Researcher: The target is glutamyl-tRNA synthetase from Mycoplasmopsis, possibly a single domain of it: MEKKMFLNHWNNIKMKLKFKSIINQNNETKNIEFTVPVDIYEDDKFKSFAFYEPNTNLRSMIEINDAILNIHNNSSTISLKYQEECDFDLEIIQNNKLFSIPCKTFWKSKEFSENYYNFTYTLTSNEKLFGEFNITLEITE

The starting minibinder is: SEEIRERVEKVIEILEENAEKDFKENGMLSFVSGHLDIAISMFRSIAEALANKKEFRKILRKGDYEKAVEVVQEKIENFSEFDPEEEMKPEED

Structure prediction before any mutation:
């Protein structure tokens, strides 16, 4: 990942990421929202947003272009391809034992602009819908 | 029955507590989704389906919650074979 991190550093610009996730499952809706400092990188292929998650202080990174969206966290990577199914293993730890459930993601819609990224994907397993996720990334100074 | 539903809720509470600890340690509650909520919904679906089976009801009536949790966890491992519509068909006692 070639980065323009030095550009932000040289300009002493402190950027914030407002993250929002609206989760729809079984006709119920849950909202997750936080605002954190963000490091922004850009190369020929991706614009990337790196930040520490609240509560855990674990490093996360999202890489985005018009066709591909990768979400990296401490233990997993979720890969989304626009209007395509991708494989994703949902990992659950119970009594120090790892359970892995094969799922599929489908990147359903997107609305991207300079400081605003909205995307919706679904998570299915065995052809049944587990949930729909609407995620918004909003960049401010 | 009311007794069985109450005992199912106890099993789900144990599974939720275990999953909540894991998700907090991995940060999944905060960024990558409601994976915890999905896992809880999956635990509930499995436990409710198992409550339709005589063998699982016997375990619950004995109050053997360690065994009940283990049975649910086994179904988690095989979740790709789990069909809620088929599994929700009750068995007679």
């Amino acid at each position: 990942m070639e980065k323009k991190m030095f550009l932000n550093h040289w300009n002493n610009i402190k950027m914030k990421l407002k993250f929002k996730s609206i989760i729809n499952q079984n006709n119920e809706t849950k909202n997750i929202e936080f605002t954190v400092p963000v490091d922004i990188y850009e190369d020929d292929k991706f614009k990337s947003f790196a930040f520490y998650e609240p509560n855990t202080n674990l490093r996360s990174m999202i890489e985005i272009n018009d066709a591909i969206l990768n979400i990296h966290n401490n233990s997993s990577t979720i890969s989304l391809k626009y209007q395509e199914e991708c494989d994703f293993d949902l990992e659950i730890i119970q009594n120090n034992k790892l359970f892995s459930i094969p799922c599929k993601t489908f990147w359903k819609s997107k609305e991207f602009s300079e400081n605003y990224y909205n995307f919706t994907y679904t998570l299915t397993s065995n052809e049944k819908l587990f949930g729909e996720f609407n995620i918004t990334l909003e960049i401010t100074e | 029955s009311e007794e069985i539903r109450e005992r199912v809720e106890k099993v789900i509470e144990i599974l939720e507590e275990n999953a909540e600890k894991d998700f907090k340690e991995n940060g999944m509650l905060s960024f990558v989704s409601g994976h915890l909520d999905i896992a809880i919904s999956m635990f509930r679906s499995i436990a409710e389906a198992l409550a339709n089976k005589k063998e699982f009801r016997k375990i619950l009536r004995k109050g053997d919650y360690e065994k009940a949790v283990e049975v649910v966890q086994e179904k988690i491992e095989n979740f790709s074979e789990f069909d809620p519509e088929e599994e929700m068909k009750p068995e007679e006692d």

Modeller: Every structure and binding effect here is computed rather than measured.

Researcher: Is the candidate with binder mutations Phe31Gly and His35Gly an improvement over the start?

Modeller: No, it's predicted to be on par, so the start remains the parent. Loop residue 31 trades contacts with target Phe19, Ile62 and Ile71 for a backbone hydrogen bond to Glu53. In helix 2, residue 35 lets go of target Phe88 and Leu90. The binder repositions and makes contacts elsewhere, which may compensate.

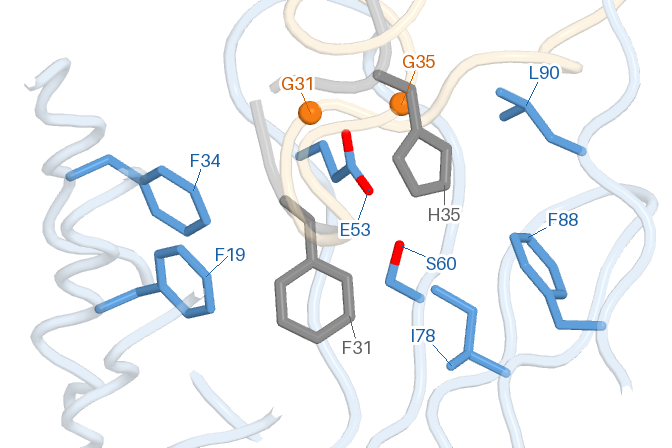
Phe31Gly and His35Gly, with old side chains gray, new residues orange, and target residues including Phe19, Glu53, Phe88 and Leu90 blue. Here and below, any dashes link polar atoms that lie close in one sampled model; some don't hold up in repeat predictions, and the text doesn't count them.

Researcher: Do Leu15Gln, Gly34Trp and Phe82His favour binding or disfavour it?

Modeller: They're predicted to disfavour it. In the parent, Leu15 in helix 1 and loop residue Phe82 make backbone hydrogen bonds to target Gln94 and Asn126, respectively. Loop residue Gly34 grazes target Ile23 and Phe133, where tryptophan may not fit, but the candidate can't be placed reliably enough to tell.

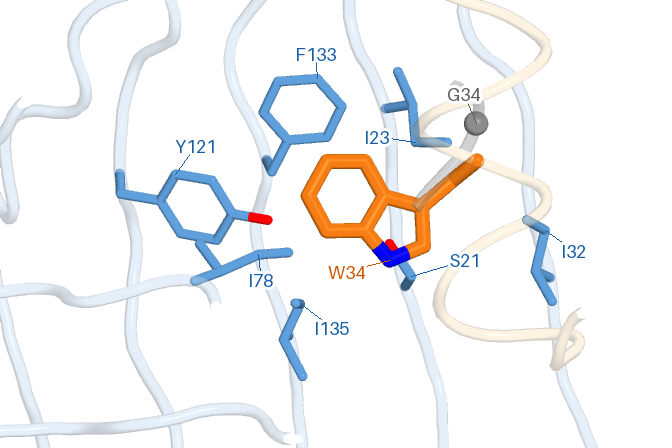
Gly34Trp among target Ile23, Ile32, Ile78 and Phe133.

Researcher: How do Leu15Arg, Gly34Trp and Glu77Arg change affinity?

Modeller: They're expected to lower it sharply, and the binding geometry is uncertain. Arginine reverses the charge at position 77 in helix 4, which rests against target Phe99 in the parent. Crowding at 34 is again plausible, but both tryptophan candidates also replace Leu15, so the causes stay entangled.

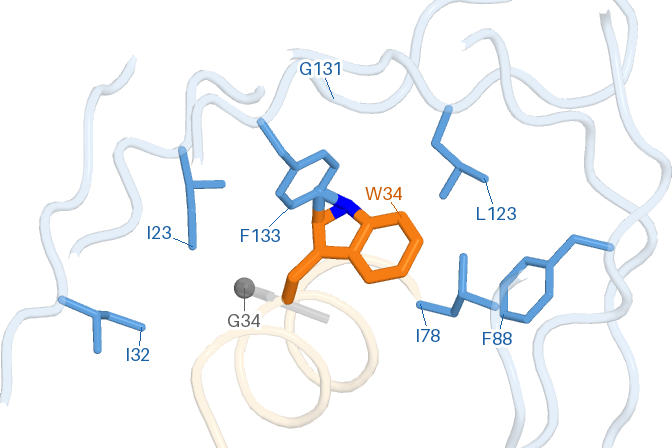
Gly34Trp with target Ile23, Phe88, Leu123 and Phe133.

Researcher: Would Ser41Glu and Lys89Phe hurt how this binder sticks?

Modeller: No, they're actually predicted to help, and this becomes the parent. Position 41 in helix 2 loses its hydrogen bond to target Asn26, and loop position 89 has no lasting target contact before or after. Binder Ala19 now meets target Ile92, but the contacts don't clearly explain the gain.

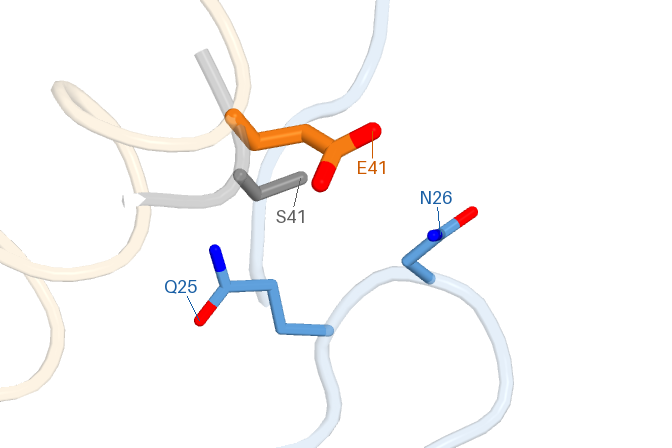
Ser41Glu beside target Gln25 and Asn26.

Researcher: Is complex formation favoured or disfavoured by Leu15Asn, Asn18His and Asp22Asn?

Modeller: Strongly disfavoured in the prediction, with no dependable placement. In the parent's helix 1, the Leu15 backbone and Asn18 hydrogen-bond to target Gln94, while Asp22 lies against target Ile93. Asparagine suits helices less well than leucine, so it may unsettle this stretch, though any of the mutations could contribute.

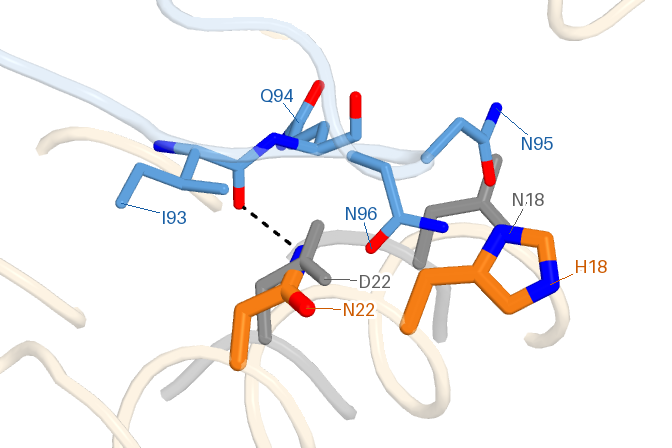
Asp22Asn and Asn18His with target Ile93, Gln94, Asn95 and Asn96.

Researcher: Is the Leu29Tyr, Ile38His and Glu77Trp candidate an improvement over the parent?

Modeller: No, it's a large predicted step backward, and its position is unresolved. The parent's loop residue Leu29 touches target Glu53, Ser60 and Asn73, and its Glu77 forms a salt bridge with target Lys97, which tryptophan cannot do. Ile38 in helix 2 nestles against target Leu123, Phe130 and Phe133, a greasy patch that probably suits polar histidine poorly.

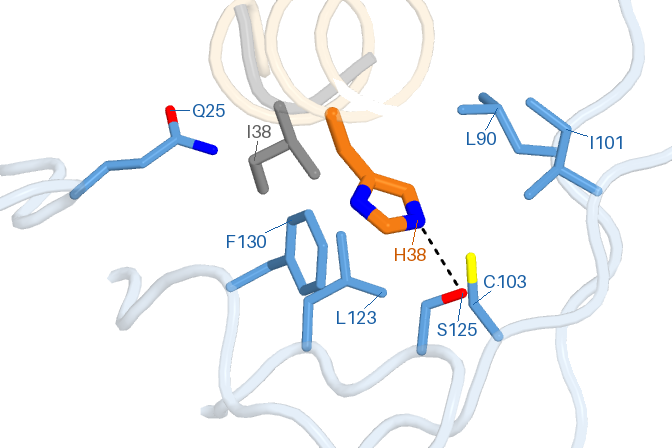
Ile38His among target Gln25, Leu90, Leu123 and Phe130.

Researcher: Do Glu41Ser, Ile76Met and Pro84Phe favour binding or disfavour it?

Modeller: They're predicted to favour it greatly, making this the parent. In helix 4, flexible Met76 keeps isoleucine's contacts with target Phe99 and Ile101 and also reaches Ile92. In helix 5, Phe84 lies against target Asn126 and Lys128, where proline only skimmed Lys128. The restored Ser41 makes light contact.

The binder also resettles: its Phe23, Met28 and Leu29 gain contacts, while Leu15 and Asn18 lose their bonds to target Gln94. Fuller nonpolar packing may explain the gain, but no mutation is isolated.

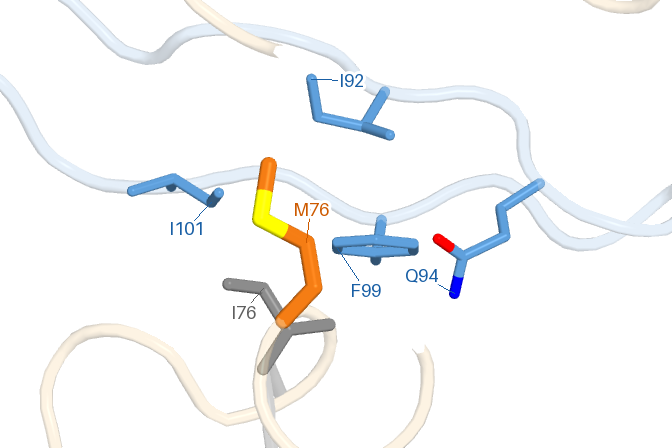
Ile76Met with target Ile92, Gln94, Phe99 and Ile101.

Researcher: Would Ser33Gln, Phe43Tyr and Phe89Lys hurt binding?

Modeller: No, they're expected to help, and all are carried into the new parent. Loop residue Ser33 hydrogen-bonds to target Asn73. The longer glutamine keeps that bond, adds bonds to target Ser76 and the Ile71 backbone, and touches Ile78. In helix 2, Tyr43 brings a hydroxyl and hydrogen-bonds to target Gln94, which phenylalanine only brushes. Position 89 stays disengaged, so the new polar contacts are the likelier cause.

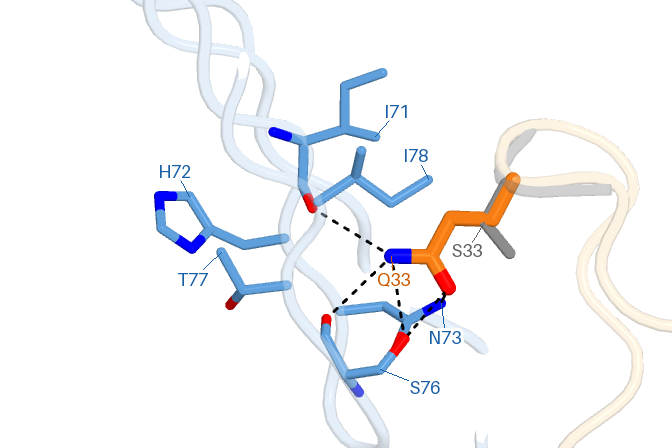
Ser33Gln with target Ile71, Asn73, Ser76 and Ile78.

Researcher: Is complex formation favoured or disfavoured by Met42Trp, Gln73His and Glu77Phe?

Modeller: Heavily disfavoured, the prediction says, and no trustworthy arrangement emerges. The parent's Met42, in helix 2, fits against target Leu90, Ile101 and Phe130, where tryptophan may be too bulky. The helix 4 mutations endanger Gln73's hydrogen bond to target Asn95 and remove the charge that pairs with target Lys97.

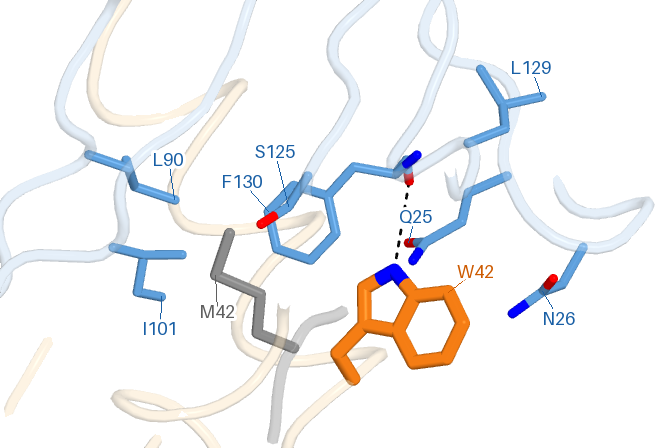
Met42Trp among target Leu90, Ile101 and Phe130.

Researcher: Is the Leu29Arg, Tyr43Phe and Glu77Leu candidate an improvement?

Modeller: No, it's modelled as a large step backward. Arg29 gives up leucine's contact with target Thr56. Phe43 and Leu77 still touch the target, but neither hydrogen-bonds to its Gln94, and the salt bridge to its Lys97 is gone. Nonpolar contact seems a poor substitute here, although Arg29 may share the blame.

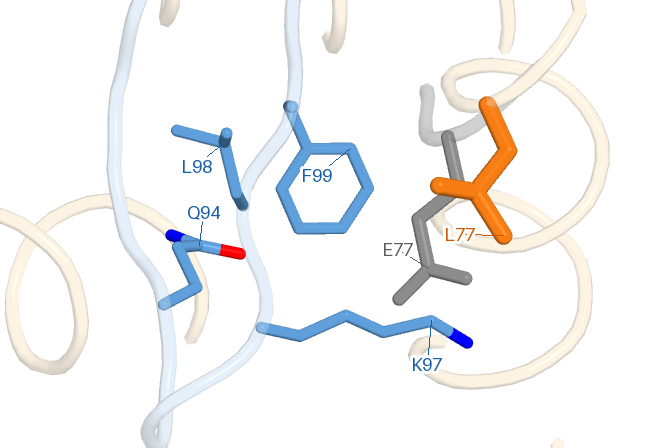
Glu77Leu beside target Gln94, Lys97 and Phe99.

Researcher: Do Asp22Leu and Phe23Leu favour binding or disfavour it?

Modeller: They're predicted to disfavour it strongly, leaving the docking uncertain. In the parent's helix 1, Asp22 hydrogen-bonds to the backbone of target Asn95, and Phe23 covers target Ile92 and Ile93. A leucine side chain cannot make that bond and may not cover the same surface as the ring.

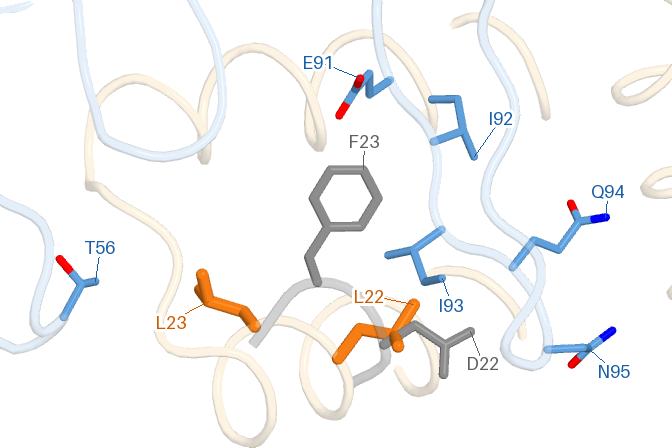
Asp22Leu and Phe23Leu, laid onto the parent's pose, with target Ile92, Ile93 and Asn95.

Researcher: How do Met28Ile and Ser41Asn change affinity?

Modeller: Predicted affinity falls a long way, with no reliable structure for the complex. The parent's loop residue Met28 stretches across target Glu91, Ile92, Ile93 and Leu98, and its Ser41 sits against target Phe130. Branched isoleucine may lack methionine's reach, and asparagine may fit differently from serine.

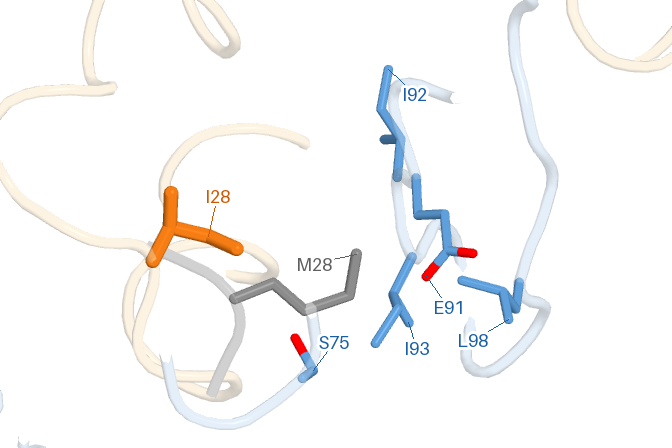
Met28Ile with target Glu91, Ile92, Ile93 and Leu98.

Researcher: Would Ile38Met, Ser45Phe and Gln73Asp hurt how the binder sticks?

Modeller: Yes, they're predicted to hurt badly, and where it sits becomes unclear. In the parent's helix 2, Ile38 fills the hydrophobic patch around target Phe130, which Ser45 also touches. Methionine changes the shape there and phenylalanine could crowd it, while the shorter Asp73 might miss target Asn95.

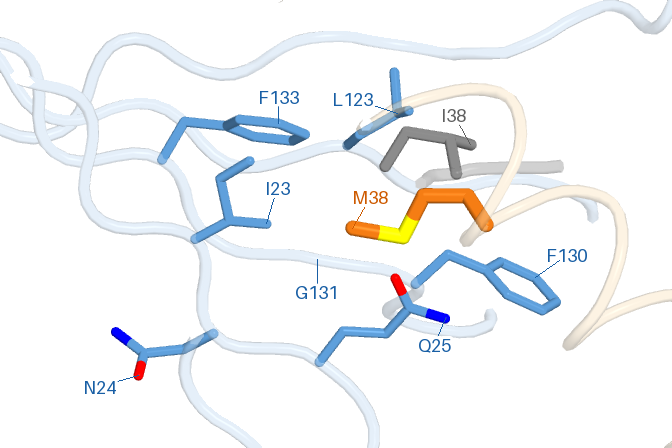
Ile38Met among target Gln25, Leu123, Phe130 and Phe133.

Researcher: Is complex formation favoured or disfavoured by Asp37Glu, Ser80Glu and Phe84Trp?

Modeller: Neither; it's predicted to be about the same, so the parent stays. In helix 2, Glu37 preserves the salt bridge to target Lys30, and loop residue 80 still meets target Pro102. Trp84 bonds to the backbone of target Asn126 and reaches Phe130, while binder Ser45 loses contact with that ring. These exchanges may roughly cancel.

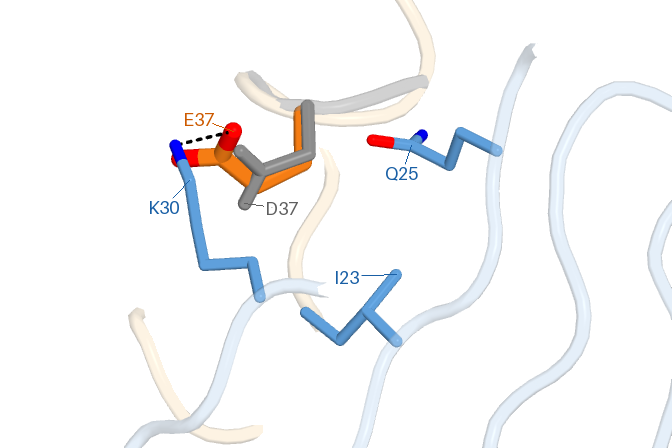
Asp37Glu beside target Ile23, Gln25 and Lys30.

Researcher: Is the Asp22Ser, Phe23Trp and Ser41Thr candidate an improvement over the parent?

Modeller: No, it's a big step backward in predicted binding. Trp23 fails to hold phenylalanine's contacts with target Ile92 and Ile93, and Ser22 bonds to the target backbone at Asn96 instead of Asn95. Thr41 gains hydrogen bonds to target Gln25 and Asn26, but binder Arg44 and Ser45 lose contacts. The lost packing seems to outweigh the added bonds.

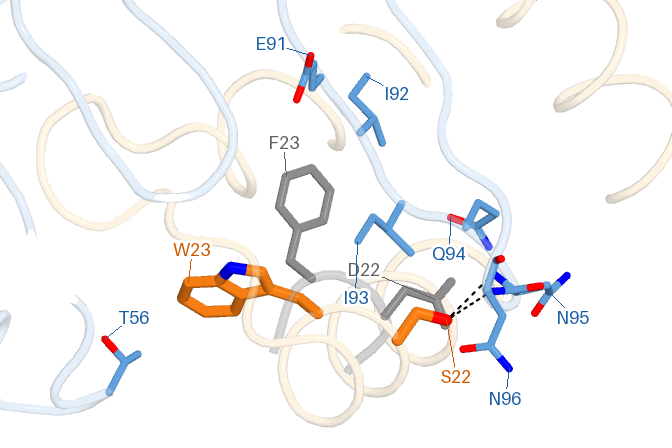
Asp22Ser and Phe23Trp with target Ile92, Ile93, Asn95 and Asn96.

Researcher: Do Asp37His and Gln73Glu favour binding or disfavour it?

Modeller: Neither, it seems from the prediction, and the parent is kept. His37 loses the salt bridge but still leans on target Lys30 and keeps the backbone bond to target Gln25. Glu73 retains glutamine's contacts with target Gln94 and Asn95. The charge at binder position 37 therefore looks dispensable.

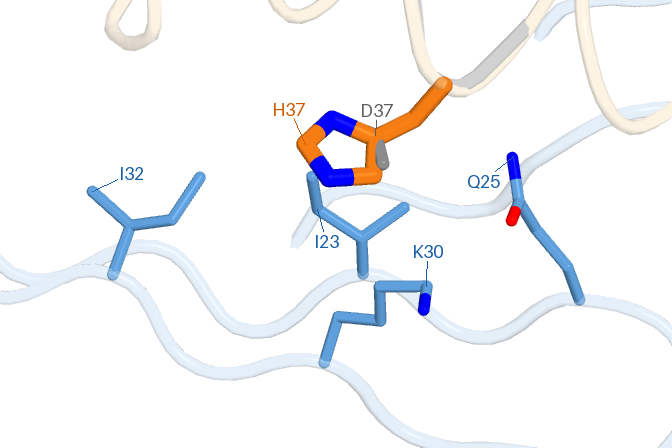
Asp37His with target Ile23, Gln25, Lys30 and Ile32.

Researcher: How do Asn26Phe and Met42Phe change affinity?

Modeller: They probably lower it, going by the prediction. Binder residue 26, in helix 1, still touches target Ile93, and Phe42 keeps methionine's partners while adding target Ser125. Elsewhere the binder gains contacts with target Phe130, but loses Asp22's bond to target Asn95 and some packing by Ser80 and Phe84. The rigid rings may disturb the wider fit.

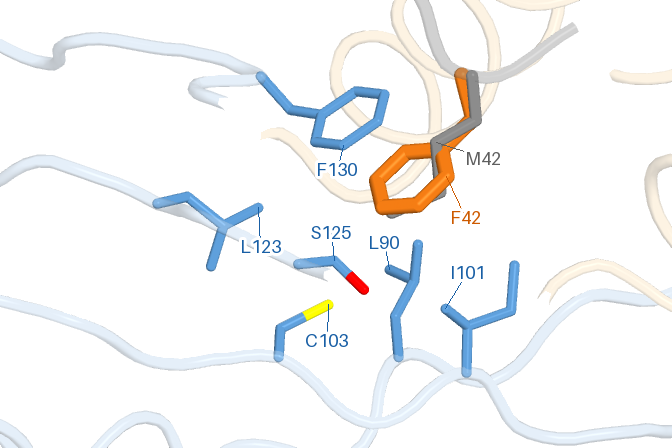
Met42Phe among target Leu90, Ile101, Ser125 and Phe130.

Researcher: Would Asp37Thr, Gln73Tyr and Phe79Tyr hurt binding?

Modeller: Yes, they're predicted to hurt. Thr37 loses the salt bridge and, unlike histidine, the backbone bond to target Gln25. Tyr73 no longer hydrogen-bonds to target Asn95. Loop residue Tyr79 keeps phenylalanine's contacts, including target Ile101 and Phe130, so the lost hydrogen bonds and reduced packing along helix 2 are likelier causes.

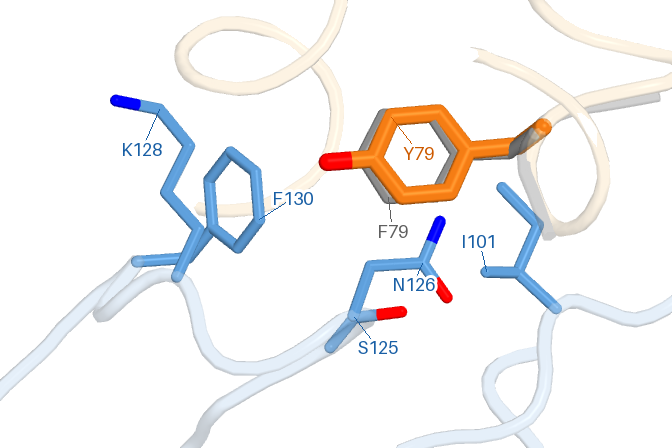
Phe79Tyr with target Ile101, Ser125, Asn126 and Phe130.

Researcher: Is complex formation favoured or disfavoured by Asn26Phe, Phe31Asn and Phe84Gln?

Modeller: Strongly disfavoured by prediction, with no convincing bound arrangement. In the parent, binder Asn26 meets target Ile93, Phe31 rests on target Ile32 and Thr56, and Phe84 on target Asn126 and Lys128. Swapping rings for amides may cost packing. However, the earlier Phe31Gly candidate tolerates losing that ring, and Asn26Phe appears in another poorer candidate, so the cause is open.

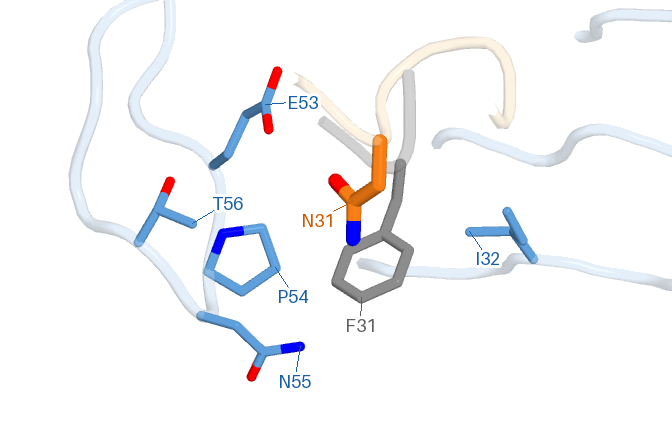
Phe31Asn beside target Ile32, Glu53 and Thr56.

Researcher: Which candidate ranks best overall?

Modeller: The one carrying Ser33Gln, Phe43Tyr, Ile76Met and Pro84Phe, with positions 41 and 89 back at their starting residues. It's predicted to bind far better than the start, with a confidently modelled interface: SEEIRERVEKVIEILEENAEKDFKENGMLSFVQGHLDIAISMYRSIAEALANKKEFRKILRKGDYEKAVEVVQEKMENFSEFDFEEEMKPEED

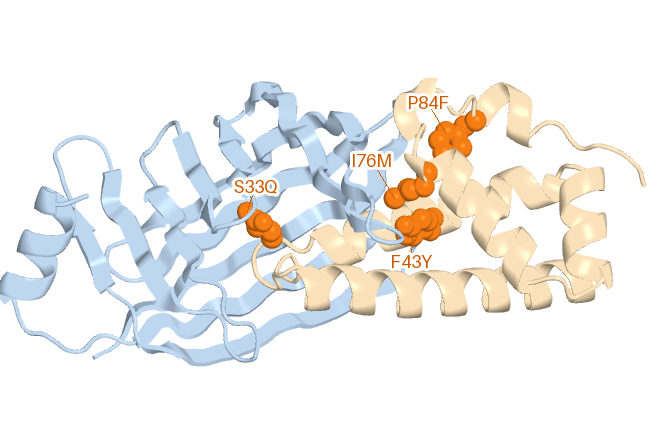
The whole final complex, with the target pale blue, the binder pale orange and the side chains that differ from the start as orange spheres.

Researcher: What does this target want from a binder?

Modeller: The predictions favour well-fitted hydrophobic side chains against its strands. Binder Phe23 and Met28 cover target Ile92 and Ile93, while binder Ile38, Met42, Met76 and Phe79 cover the surface around target Leu90, Ile101 and Phe130. An aromatic residue at 84 seems to suit target Lys128.

They also favour polar groups with the reach to meet a partner: Gln33 for target Asn73 and Ser76, Tyr43 for target Gln94, Asp22 and a glutamine or glutamate at 73 for target Asn95, and Glu77 for target Lys97. Position 37 appears more forgiving, provided its backbone bond survives.

Candidates fare worse in the predictions when they put tryptophan at 34, put rings at 42, reshape 23, 28 or 38, or remove the acid at 22 or 77. Because the mutations come in groups, each of these preferences is an inference.